Designing an antibody Fv against the ATP synthase epsilon chain of Bartonella quintana

The target was the epsilon chain, with this sequence: MENKRVEHFLFELVSPEKLVFSEQVISVVIPSASGALTVMAHHEPLVASIVLGSVRVLTSSGEKLFAVCRGVANITSSGCSLLVEKVVAVEHLSFDVLEQQISQVRATLEGDSDDRISHKVQDFFHQLTNADGVLTEA

The starting Fv had these heavy and light chains: VH: EVQLVQSGAEVKKPGSSVKVSCKASGGTFSNFIISWVRQAPGQGLEWMGGIMILFGTPNYAQKFQGRVTITADESTSTAYMELSSLRSEDTAVYYCARIVLIGWALDIWGQGTLVTVSS VL: NFMLTQPHSVSESPGKTVTISCTRSSGSIGSRFVYWYQQRPGSAPTTVIYRGDERASGVPDRFSGSIDSSSNSASLTISGLKTEDEADYYCQSLSDDGTGMVFGGGTKLTVL

The site lay mostly on beta strands. Heavy CDR-H2 covered target P16, G71, V72 and L83, while heavy CDR-H3 reached target L10, E12, V14 and S78 through S81. Light CDR-L3 met target L19. Numbering runs sequentially along each chain and follows no antibody scheme. All structures and outcomes were computed predictions, and none was measured in a laboratory.

Round 1. Heavy N59Y replaced a CDR-H2 asparagine that grazed target E17. Applied to the starting design, it was predicted to disfavor binding strongly. No reliable complex emerged, perhaps because this edge of the interface lacked room for a ring.

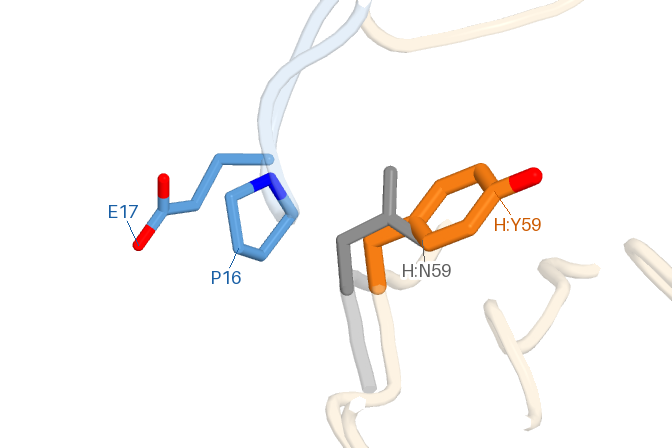
Heavy N59Y beside target P16 and E17, with the old side chain gray, the new one orange and target residues blue. In every panel, a dashed line is a polar contact in that particular model; the text counts only contacts that most of the models share.

Round 2. Heavy I102N changed the CDR-H3 residue lying against target L10 and S78 through S81. The substitution hurt predicted binding slightly. Asparagine hydrogen-bonded along target S78 through S81 but left L10, and heavy L101 and G103 lost their backbone bonds to the target. The new polar contacts may have nearly repaid those losses.

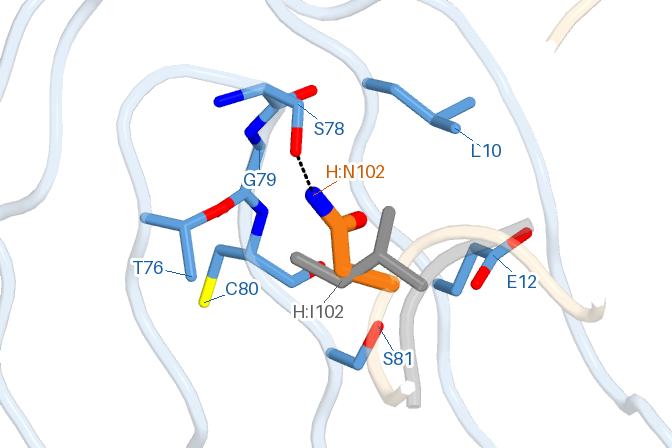
Heavy I102N among target L10, E12, T76 and S78 through S81.

Round 3. Heavy F55N and W104E came with light G98L. The phenylalanine had covered a patch including target P16 and L83, the tryptophan had met target V14 and L19, and the glycine had bonded to the L19 backbone. With all three applied, binding was expected to weaken greatly. The Fv could not be placed with confidence, plausibly because two large nonpolar surfaces were gone.

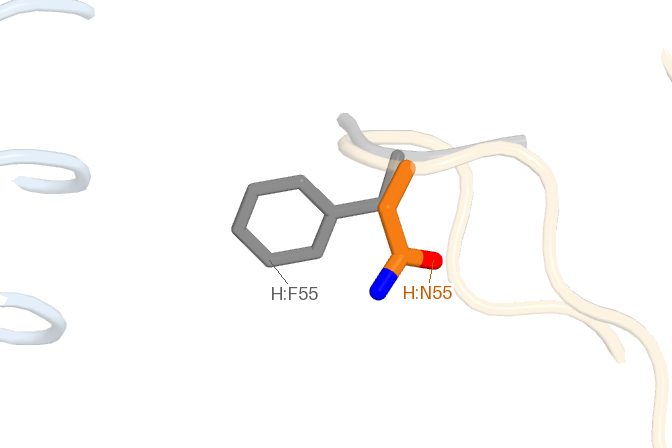
Heavy F55N, with the old binder laid onto the new pose and no target residue near enough to draw.

Round 4. Heavy M52F and W104F joined light S95D and T99N. Heavy M52 had touched target P16 and L83, and heavy W104 target V14 and L19. Light T99 had brushed target E17 and K18, while light S95 had no lasting contact. The computed outcome against the running best was a large loss. Without a dependable structure, no single substitution could be blamed.

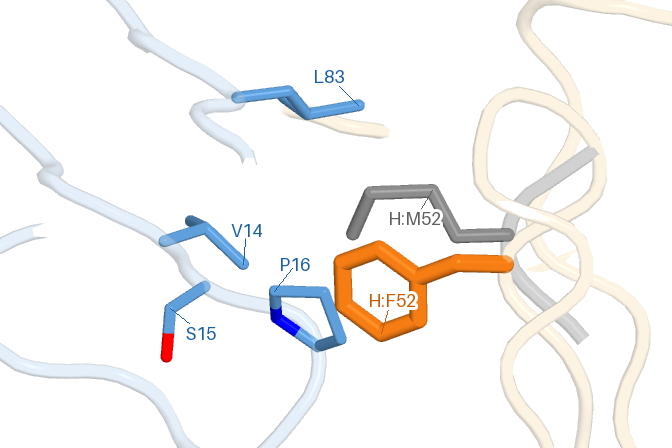
Heavy M52F with target V14, S15, P16 and L83.

Round 5. Heavy T57L came with light R32M, F33T and R51Q. In that order, the old residues had rested on target P16, grazed L19, leaned on L10 and hydrogen-bonded to S78. Applied to the running best, the set disfavored modelled binding. Heavy L57 kept target P16 and light Q51 reached target L10, but light M32 and T33 lost touch. Heavy I33 and F55 also slipped off target L83, so poorer nonpolar packing may have contributed.

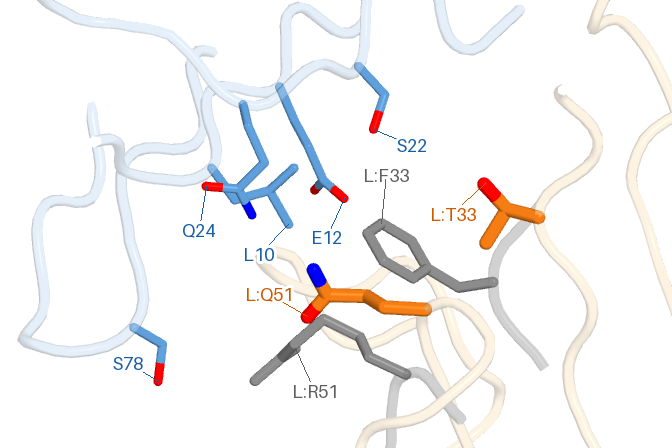
Light R51Q and F33T with target L10, E12, S22, Q24 and S78.

Round 6. Heavy N31L and N59Y joined light R51L and T99K. Light R51 had hydrogen-bonded to target S78, and the others had only skimmed target V72, E17 or K18. The combination badly hurt predicted binding and gave no trustworthy pose. Heavy N59Y had done the same alone and may have been sufficient.

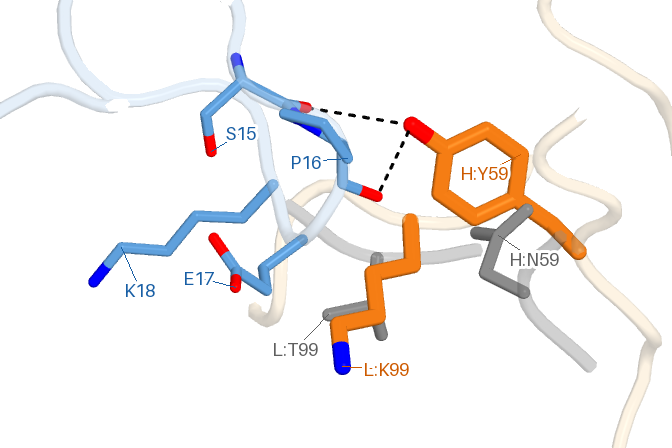
Heavy N59Y and light T99K with target S15 through K18.

Round 7. Heavy I53P altered a CDR-H2 residue with no lasting target contact. With proline in place, binding was expected to strengthen slightly, and this became the running best. Proline made no steady contact either, but heavy M52 gained target V14, while light R51 lost its bond to target S78. Proline restricts the backbone and may have steadied the loop.

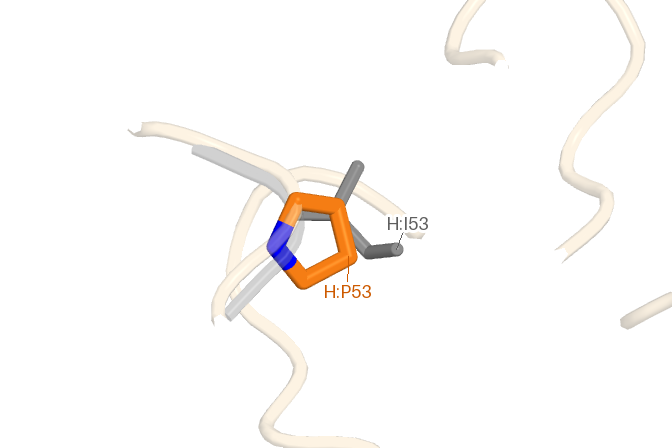
Heavy I53P, with no target residue near enough to draw.

Round 8. Heavy S30R, N31T and W104F came together. Heavy S30 had no regular partner, heavy N31 lay against target V72, and heavy W104 hydrogen-bonded to target E12 while covering V14 and L19. The predicted outcome was a gain, and all three were carried forward. Heavy F104 sat against the same three residues without the hydrogen bond, heavy T31 grazed target V72 and L83, and heavy R30 stayed clear. The smaller ring may have fitted better, although its effect was not isolated.

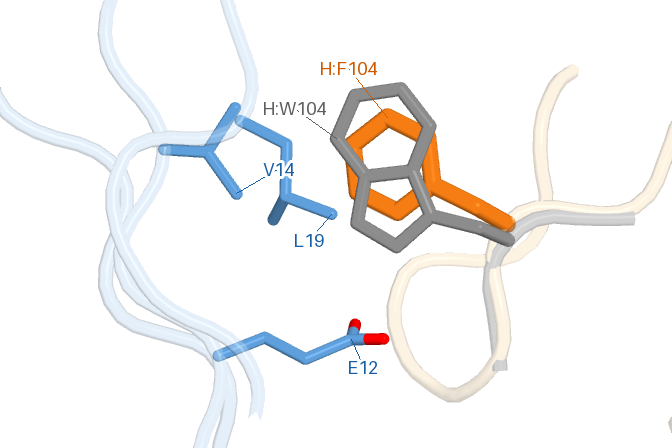
Heavy W104F with target E12, V14 and L19.

Round 9. Heavy I102T shortened the side chain touching target L10 and G79 through S81. Applied to the running best, it was predicted to disfavor binding. Threonine kept target G79 through S81 and added a backbone bond to S81, but lost L10, as asparagine had. Both results suggested that nonpolar reach to target L10 mattered.

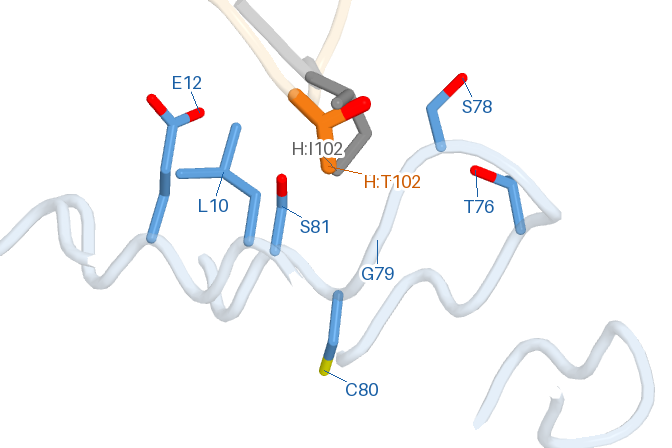
Heavy I102T among target L10, E12, T76 and S78 through S81.

Round 10. Heavy P58A accompanied light G98D and M101L. Only the glycine had a steady contact, its backbone bond to target L19. These substitutions hurt computed binding. Light D98 kept that bond and added packing, and heavy I102 gained backbone bonds to target E12 and S81, while heavy M52 left target S15. The contacts did not readily explain the loss.

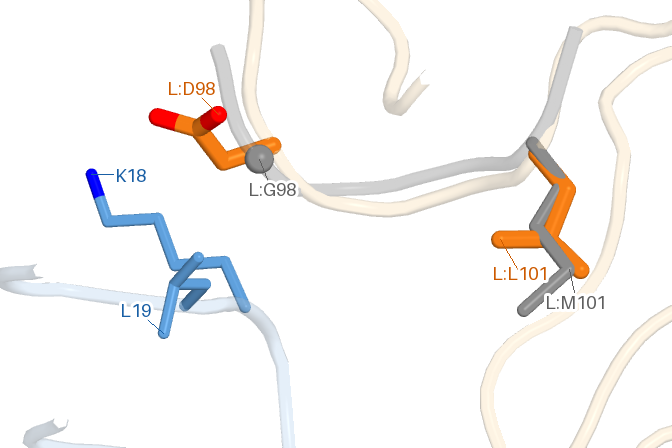
Light G98D and M101L with target K18 and L19.

Round 11. Heavy V100A joined light F33N, G98D and T99S. Heavy V100 had no stable contact, light F33 skimmed target L10, light G98 bonded to target L19, and light T99 brushed target E17 and K18. With these applied, binding was expected to weaken sharply. The pose was too uncertain to reveal why.

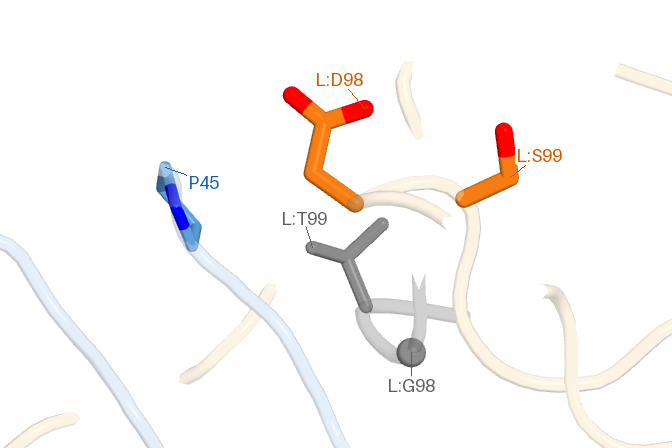
Light G98D and T99S near target P45, with the old binder laid onto the new pose.

Round 12. Heavy F55H and I102R came with light G98H. The old residues had held, respectively, the patch around target P16 and L83, target L10 and G79 through S81, and the backbone of target L19. The predicted outcome was a large loss, with no credible complex. Polar or charged groups probably suited the two nonpolar contacts poorly.

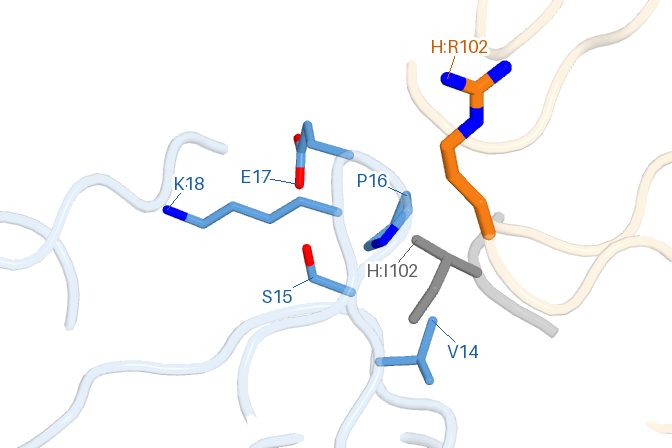
Heavy I102R near target V14 through K18, with the old binder laid onto the new pose.

Round 13. Heavy V100A and F104W were combined with light M101L. Only heavy F104 had steady partners, target E12, V14 and L19. Applied to the running best, the set disfavored predicted binding. Tryptophan regained its hydrogen bond to target E12 and still covered V14 and L19. The result agreed with a preference for phenylalanine, though the comparison again included other substitutions.

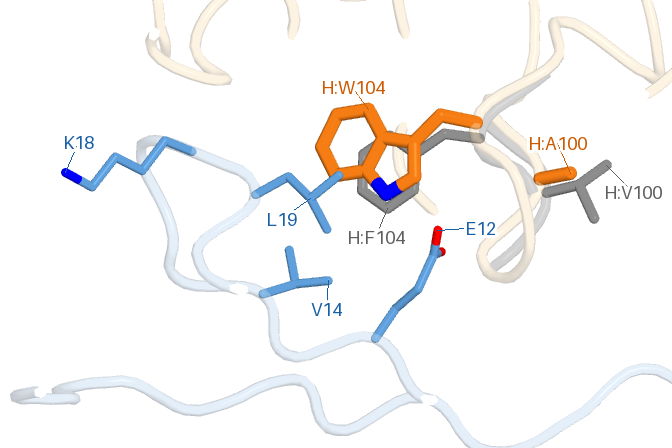
Heavy F104W and V100A with target E12, V14, K18 and L19.

Round 14. Light G98D alone replaced the glycine bonded to the backbone of target L19. It probably hurt predicted binding. The bond persisted, so the contacts offered no explanation.

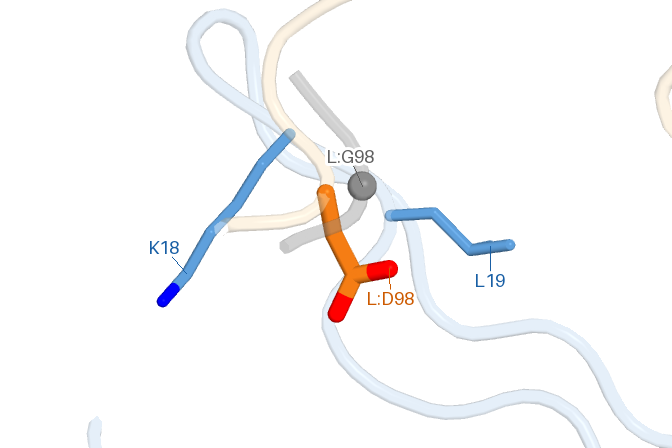
Light G98D with target K18 and L19.

Round 15. Light T99N changed a CDR-L3 residue in faint contact with target E17 and K18. With it applied, binding was expected to weaken greatly. Asparagine still brushed both, plus target E137. Although light R51 gained polar contacts, light G98 and heavy N59 lost their bonds to the target backbone, heavy T57 left target P16, and light D97 approached the like-charged target E137. A peripheral substitution had apparently unsettled the wider interface.

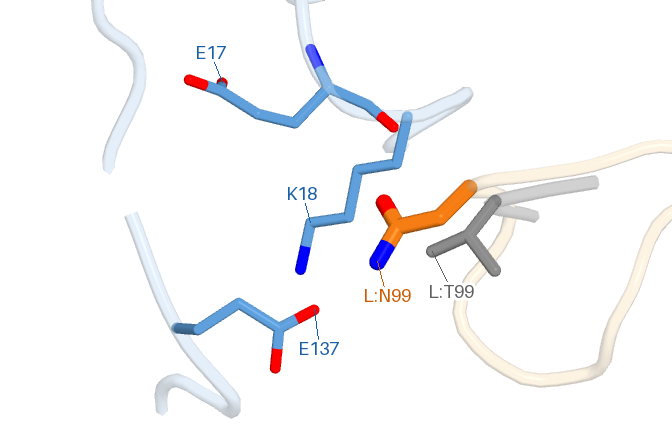
Light T99N with target E17, K18 and E137.

Round 16. Light G52N, G98D, T99S and G100A came together. Light G98 had bonded to target L19 and light T99 had brushed target E17 and K18, while the other glycines lacked steady contacts. The computed outcome was a gain, giving a new running best. Contacts at these four positions stayed as they were, but light R51 gained a hydrogen bond to target S22. Replacing glycines may have stiffened the light loops usefully, even though light G98D alone had seemed unfavorable.

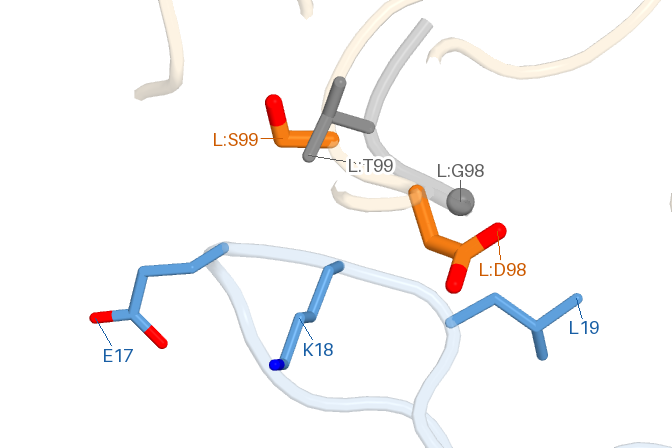
Light G98D and T99S with target E17, K18 and L19.

Round 17. Heavy V100A joined light F33N and M101L. Heavy V100 now grazed target E12 and light F33 target S22, while light M101 had no regular partner. Applied to the running best, the set favored predicted binding and was kept. Of the new residues, only light N33 brushed the target, at S22, but light R51 formed a salt bridge with target E12. Smaller side chains may have let those charges meet. All four substitutions from round 11 were now present, so their effect apparently depended on the surrounding sequence.

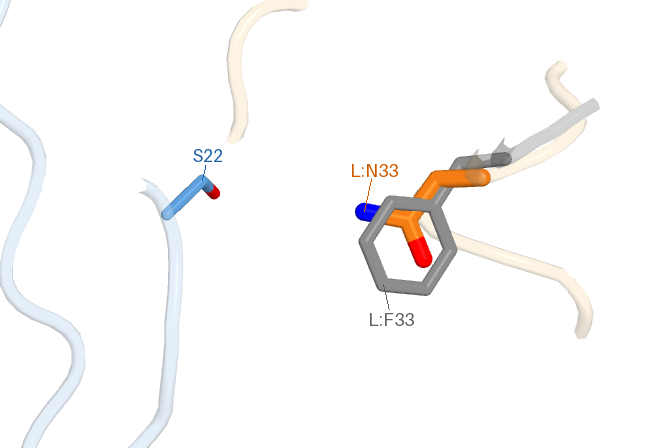
Light F33N beside target S22.

Round 18. Heavy I33E and G103T came with light D98Q. Heavy I33 had skimmed target V14 and L83, while heavy G103 and light D98 had made backbone bonds to target E12 and L19, respectively. The substitutions severely hurt predicted binding and left no reliable pose. A charge beside nonpolar residues, or crowding at the former glycine, could have been responsible.

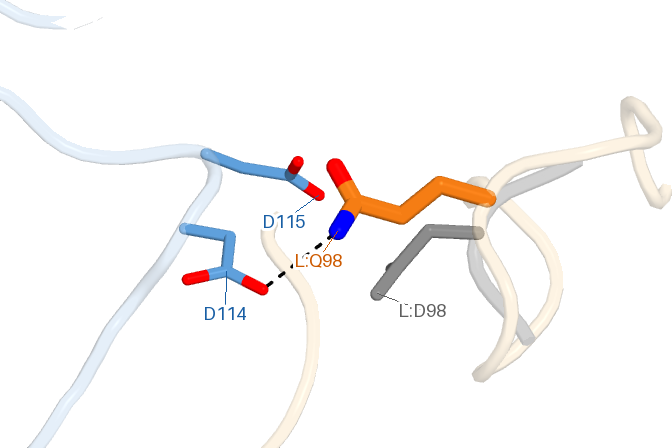
Light D98Q near target D114 and D115, with the old binder laid onto the new pose.

The best design came from round 17 and was predicted to bind far better than the start, with a confidently modelled interface. It carried heavy S30R, N31T, I53P, V100A and W104F, and light F33N, G52N, G98D, T99S, G100A and M101L.

Its sequence was: VH: EVQLVQSGAEVKKPGSSVKVSCKASGGTFRTFIISWVRQAPGQGLEWMGGIMPLFGTPNYAQKFQGRVTITADESTSTAYMELSSLRSEDTAVYYCARIALIGFALDIWGQGTLVTVSS VL: NFMLTQPHSVSESPGKTVTISCTRSSGSIGSRNVYWYQQRPGSAPTTVIYRNDERASGVPDRFSGSIDSSSNSASLTISGLKTEDEADYYCQSLSDDDSALVFGGGTKLTVL

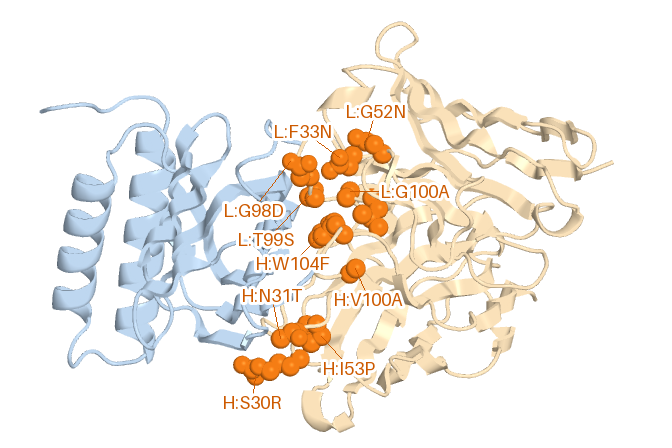
The final complex, with the target pale blue, the binder pale orange and side chains that differ from the start as orange spheres.

The predictions favored a nonpolar core supplied mainly by the heavy chain. Heavy M52 and the aromatic heavy F55 covered target P16 and L83, heavy L54 met target V72, and heavy L101 met target N74 and L83. Heavy I102 reached target L10, and heavy F104 lay on target V14 and L19, sharing the latter with light L94.

Around that core they favored polar anchors: backbone bonds from heavy L101, heavy G103 and light position 98 to target S81, E12 and L19, a compact heavy N59 bonded to the backbone of target E17, and a positive light R51 engaging target E12 and S22. They disfavored tyrosine at heavy 59, polar side chains at heavy 102, asparagine at light 99, and combinations that made the core polar. Extra hydrogen bonds alone did not ensure better predicted binding, and the light loop substitutions were favored only in particular combinations.